# Substitutions in a minibinder against a phage protein

The target was a phage protein. Its binding site lay across beta strands and neighbouring loops, where valines and aromatic side chains were bordered by charged residues, many of them lysines.

Target sequence: MCSAYNEPSFSERVQCYISRKEEIEAEYKSKMKALNEEAAADIIANCPIKVGDVYVTESNNAWGVKRQYYKVAKLEANVDGTVVAYGYKRKLDKTWGKRDNIFMFVASIYNDFNIKKFTKVENYDS

The 64-residue minibinder met this site with an N-terminal loop and two helices.

Starting sequence: SLLEDDEDNGDKMTRSEAMLVIDMIKDNMAIVRNSSHIFERRSAQRAIMILMEAILQYLEDAAQ

Here is the predicted structure of the unmutated complex.
Amino acid sequence: MCSAYNEPSFSERVQCYISRKEEIEAEYKSKMKALNEEAAADIIANCPIKVGDVYVTESNNAWGVKRQYYKVAKLEANVDGTVVAYGYKRKLDKTWGKRDNIFMFVASIYNDFNIKKFTKVENYDS
Amino acid sequence: SLLEDDEDNGDKMTRSEAMLVIDMIKDNMAIVRNSSHIFERRSAQRAIMILMEAILQYLEDAAQ
Repeated sequence: MCSAYNEPSFSERVQCYISRKEEIEAEYKSKMKALNEEAAADIIANCPIKVGDVYVTESNNAWGVKRQYYKVAKLEANVDGTVVAYGYKRKLDKTWGKRDNIFMFVASIYNDFNIKKFTKVENYDS
Repeated sequence: SLLEDDEDNGDKMTRSEAMLVIDMIKDNMAIVRNSSHIFERRSAQRAIMILMEAILQYLEDAAQ
């Protein structure tokens, strides 16, 4: 409760400083969120990686080369130039797994979204 | 399971896939250490955080 006279108590002044700090932090967070959303949309629109794209990895072990296929379900971008791909993983019977959020890779604008070890499969469904 | 297994699991990262993620972490750590471009370094730092979260998910799934 505010004093009816003109001077707030020390405790009231401290609460005011805390409130002002929280307002500044909230405004900063809101502006950063808006900027990131704008940048993310632009980055995704200009990124060669698209939802629905199929990628394959190869790994070598003692038994030979193993290939694993992924289909992009979701892309998340950030103003810092990163694009994260999540998707489906292909099962041995060549149907897609049920989870649509399996981590695939993170790519960067700073190397033109080149993804080490992942190769795009052109015309997968053709 | 923690053992390398050919089990068909479309809902989990395998050990081989986790090793690919670790290679990506190493590559991004090299960028953080060696790049003269501050924004490239910051992008690589974020990439490392994302890749580490994927490894943590793998370890949690493997520990069951």

All structures and outcomes here were computed by prediction, and none was measured. Each design made one substitution in the template, meaning the best design up to that point.

## Ala47 to Phe

Ala47 to Phe was predicted to weaken binding greatly. In the binder's second helix, alanine had rested against target Val106. The ring also reached target Ala107 and Ser108, but binder Glu40 and Ser43 lost contact with target Tyr110, and Ser43 lost its hydrogen bond to Ser108. The extra bulk probably pushed this stretch of helix away.

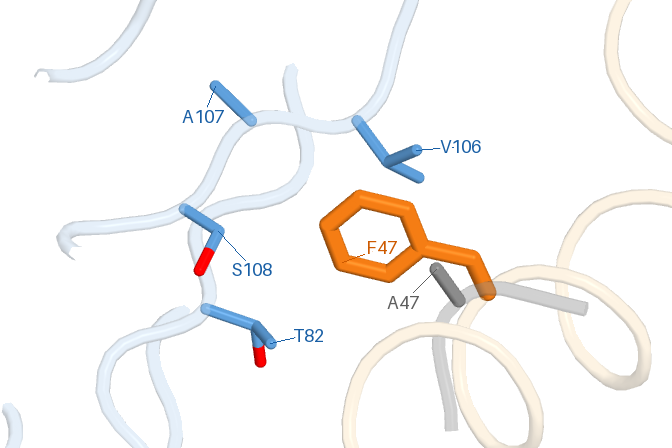
Binder Ala47 (gray) to Phe (orange), with target Thr82, Val106, Ala107 and Ser108 in blue. These views use one predicted model apiece and draw its polar contacts as dashes; the description keeps to bonds found in a majority of the models.

## Asp11 to Leu

Against the template, Asp11 to Leu came out far worse in the prediction. This binder loop aspartate had hydrogen-bonded to the backbone of target Lys98 and Arg99. Leucine, whose side chain cannot do that, kept only the bond from its own backbone to Arg99. Losing this polar anchor may have loosened the loop.

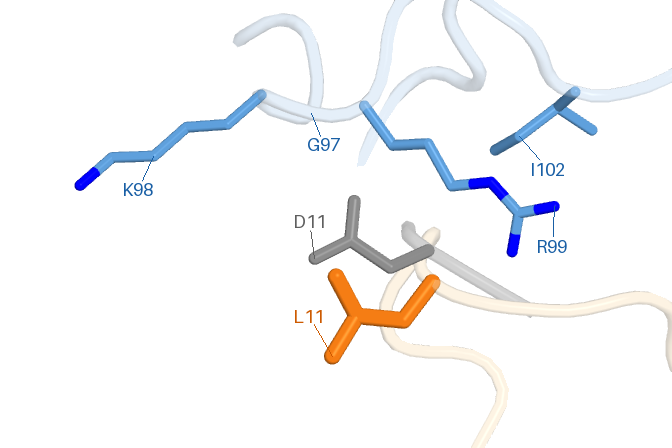
Binder Asp11 to Leu, with target Gly97, Lys98, Arg99 and Ile102.

## Arg46 to Lys

What Arg46 to Lys produced was weaker predicted binding. From the second helix, arginine had lain against target Asn78, Asp80 and Thr82 and formed a salt bridge with Asp80. Lysine touched only Asp80, without the bridge, so positive charge alone was apparently insufficient.

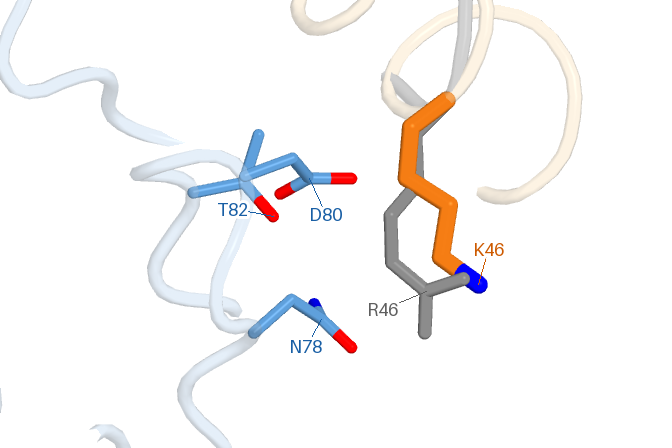
Binder Arg46 to Lys, with target Asn78, Asp80 and Thr82.

## Ser43 to His

Ser43 to His weakened modelled binding. Like the serine, this second-helix histidine bonded to the backbone of target Asp80 and touched target Tyr110. It lost the hydrogen bond to target Ser108, though, and pressed against Asp80, suggesting that the space better suited a small residue.

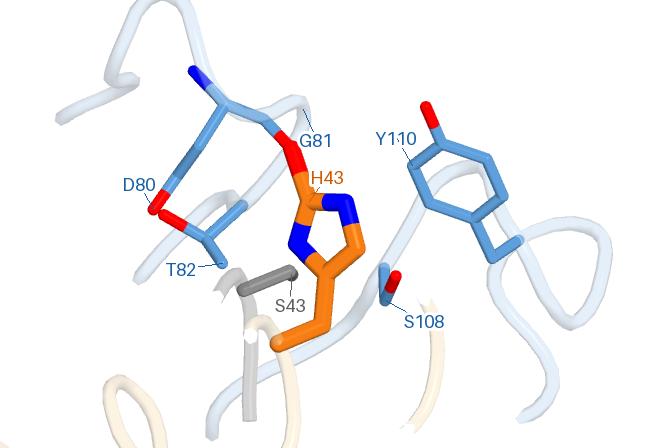
Binder Ser43 to His, with target Asp80, Ser108 and Tyr110.

## Asn9 to Gln

Compared with the template, Asn9 to Gln was computed to be about equivalent. The loop's backbone hydrogen bond to target Lys89 passed from binder residue 9 to Gly10. Binder Asp11 lost its bonds to target Lys98 and Arg99 but met target Ile102, so the loop seemed to rearrange at little net cost.

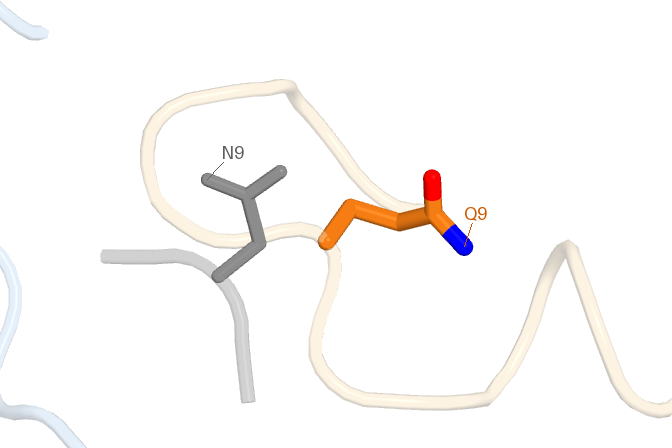
Binder Asn9 to Gln, with no target residue near enough to draw.

## Gly10 to Asp

The result of Gly10 to Asp was essentially unaltered predicted binding. The loop glycine had only grazed the target, whereas aspartate rested on target Lys91 and Gly97. Binder Asp11 meanwhile lost its bonds to the target backbone, perhaps cancelling the gain.

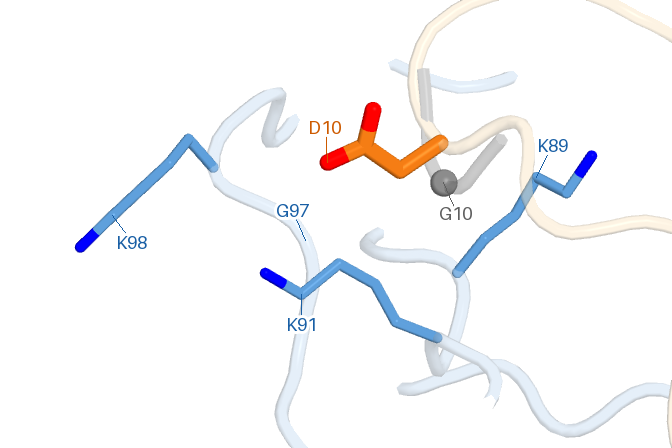
Binder Gly10 to Asp, with target Lys89, Lys91, Gly97 and Lys98.

## Met13 to Glu

Met13 to Glu sharply weakened predicted binding. The loop methionine had leaned on target Phe103. Glutamate instead formed a salt bridge with target Lys89, and binder Asp11 lost its hydrogen bonds to target Lys98 and Arg99. The new charge pair apparently could not repay the lost hydrophobic contact and disturbed loop.

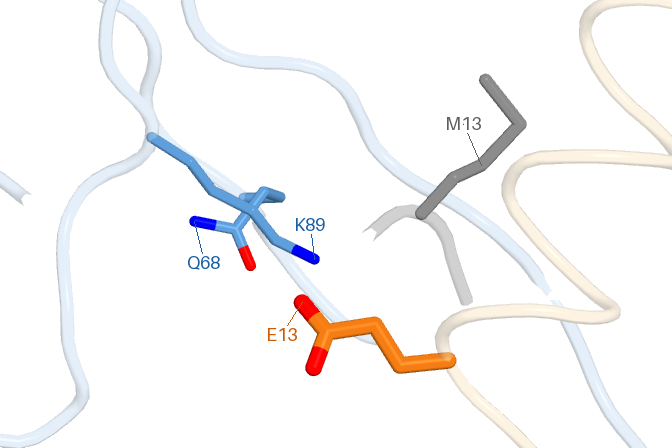
Binder Met13 to Glu, with target Gln68 and Lys89 and the old binder overlaid on the new pose.

## Gly10 to Gln

Set beside the template, Gly10 to Gln was predicted to bind about equally well. Glutamine reached target Lys91 more fully than glycine had, but binder Asp11 again gave up its bonds to the target backbone. This resembled the trade seen with aspartate.

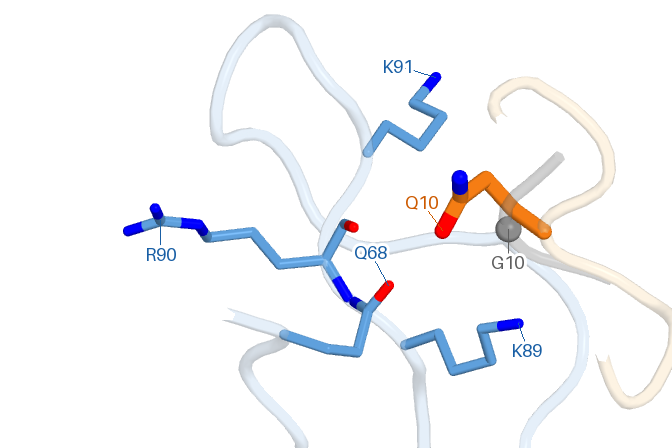
Binder Gly10 to Gln, with target Gln68, Lys89, Arg90 and Lys91.

## Leu20 to Gln

What Leu20 to Gln gave was much the same computed binding. Leucine in the first helix had sat against target Thr57 and Lys117, which glutamine merely brushed. That packing, against polar neighbours, probably contributed little.

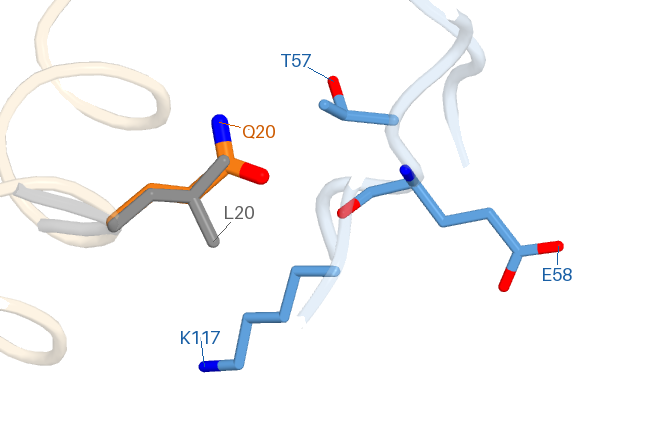
Binder Leu20 to Gln, with target Thr57, Glu58 and Lys117.

## Leu56 to Ile

Leu56 to Ile left predicted binding about unchanged. Neither side chain at this second-helix position kept a steady contact with the target. A hydrogen bond appeared between binder Arg46 and target Thr82 without evident benefit.

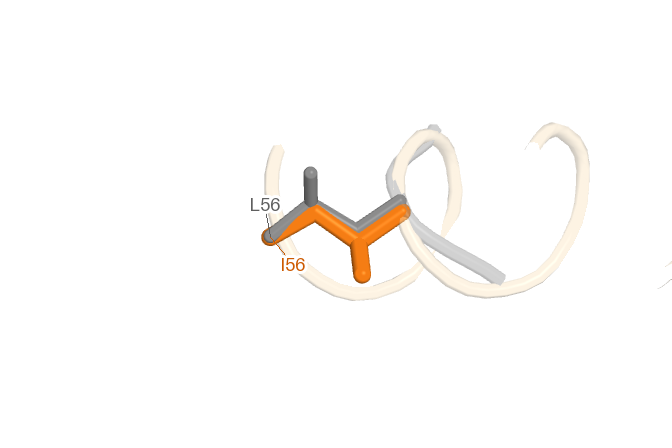
Binder Leu56 to Ile, with no target residue close enough to show.

## Arg46 to Tyr

Relative to the template, Arg46 to Tyr came out about level in the prediction. Tyrosine gave up the salt bridge to target Asp80 but kept contact with target Asn78 and Thr82, while binder Ser43 gained a hydrogen bond to Thr82. Since lysine had lost that packing and fared worse, covering this surface probably mattered more than charge.

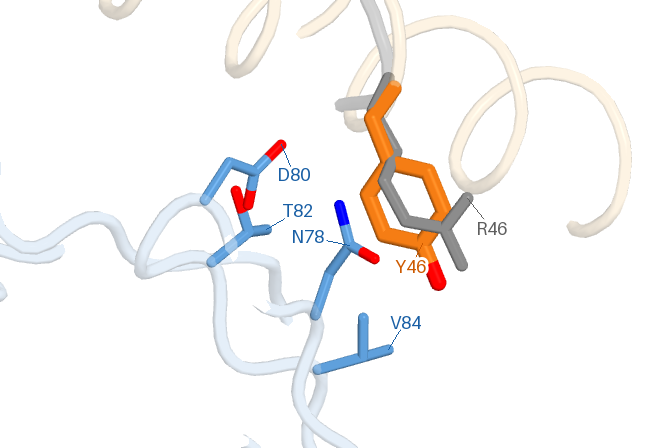
Binder Arg46 to Tyr, with target Asn78, Asp80, Thr82 and Val84.

## His37 to Asn

The effect of His37 to Asn on modelled binding was negligible. From the loop between the binder's helices, either residue only skimmed target Tyr110. The starting sequence remained the template.

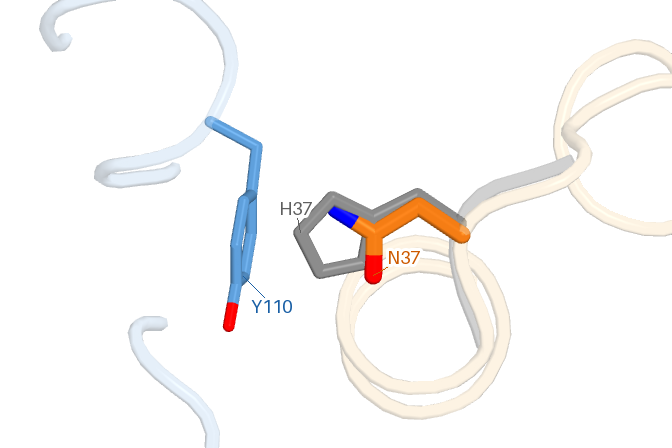
Binder His37 to Asn, with target Tyr110.

## Gly10 to Pro

Gly10 to Pro strengthened predicted binding, and this design became the template. Proline settled against target Lys91, which glycine had scarcely reached. Aspartate and glutamine had also made that contact, but proline did so with no clear loss elsewhere. Its ring restricts the backbone and may have held the loop in a suitable shape.

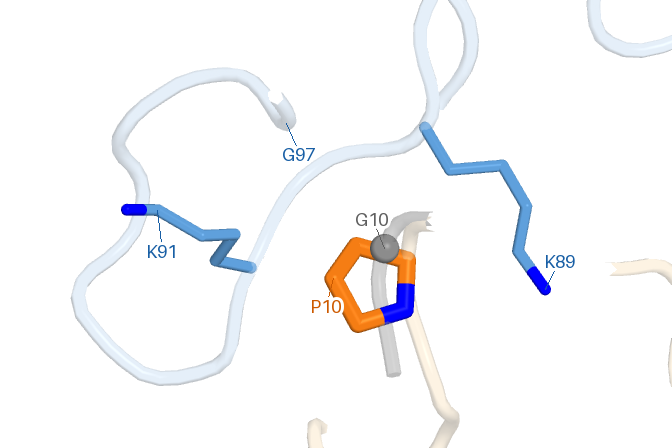
Binder Gly10 to Pro, with target Lys89, Lys91 and Gly97.

## Asp11 to Met

Against the Pro10 template, Asp11 to Met was predicted to be far worse. Methionine touched target Arg99 but lacked the aspartate's hydrogen bonds to it. Binder Asn9 also lost its backbone bond to target Lys89, and binder Met13 left target Phe103. As with leucine, a hydrophobic side chain seemed to unsettle the loop.

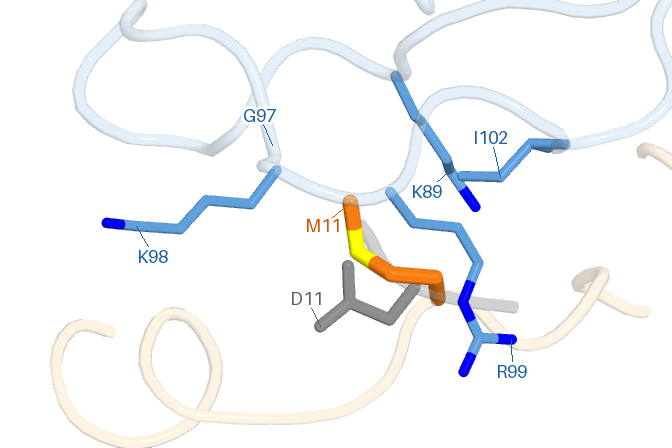
Binder Asp11 to Met, with target Lys89, Lys98, Arg99 and Ile102.

## Glu17 to Asp

What Glu17 to Asp produced was tighter predicted binding, and it joined Pro10 in the template. The shorter first-helix acid kept the hydrogen bond to target Tyr70 and the salt bridge to target Lys89, while shedding its packing against them. Binder Asp23 gained a salt bridge with target Lys117, whereas binder Asn9 and Ser43 lost bonds to target Lys89 and Ser108, respectively. The helix may have seated better, but these mixed changes did not clearly explain the gain.

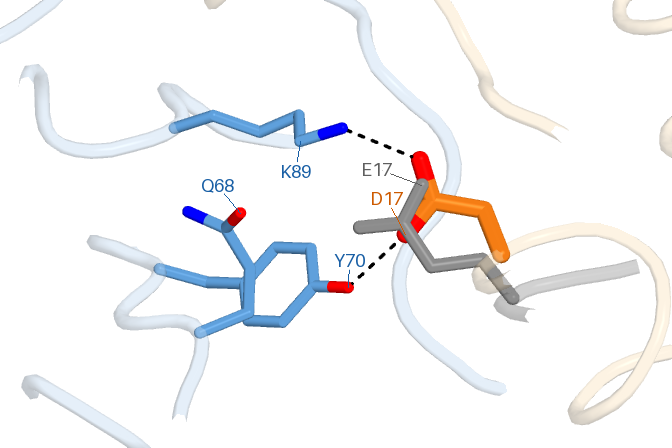
Binder Glu17 to Asp, with target Gln68, Tyr70 and Lys89.

## Ile50 to Val

Ile50 to Val left computed binding about the same and was not carried forward. The smaller second-helix side chain still reached target Val84. Binder Arg46 lost its salt bridge to target Asp80, again suggesting that this bridge was dispensable.

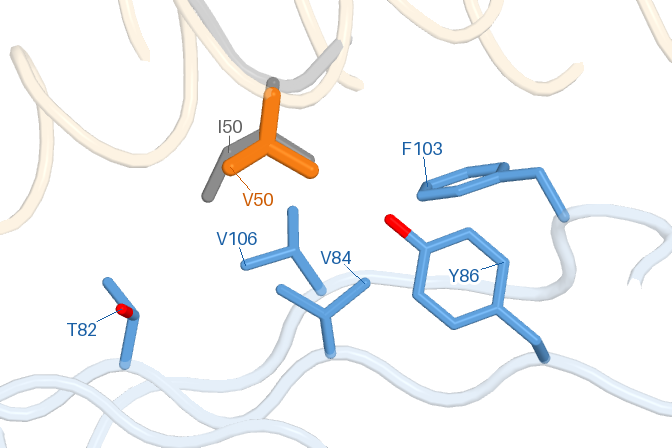
Binder Ile50 to Val, with target Thr82, Val84, Phe103 and Val106.

## The best design and what the target favored

The best design carried Gly10 to Pro and Glu17 to Asp. It was predicted to bind far better than the start, with a confidently modelled interface.

Final sequence: SLLEDDEDNPDKMTRSDAMLVIDMIKDNMAIVRNSSHIFERRSAQRAIMILMEAILQYLEDAAQ

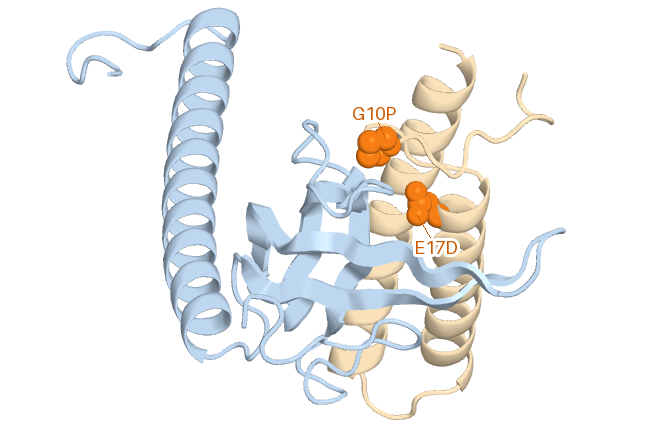
The final complex, with the target pale blue, the binder pale orange and the substituted side chains as orange spheres.

In the binder's loop, the predictions favored proline at 10 against target Lys91 and aspartate at 11 against the backbone of target Lys98 and Arg99. In the first helix, they favored a short acid at 17, facing target Tyr70 and Lys89.

The hydrophobic centre placed binder Val21, Leu51 and Ala54 on target Phe103, although those positions were never varied. Along the second helix, the predictions favored small residues at 43 and 47, a broad side chain such as arginine or tyrosine at 46, and either isoleucine or valine at 50. Binder positions 9, 20, 37 and 56 tolerated the substitutions tried.

The predictions argued against hydrophobic residues at 11, glutamate in place of methionine at 13, lysine at 46, and added bulk at 43 or 47.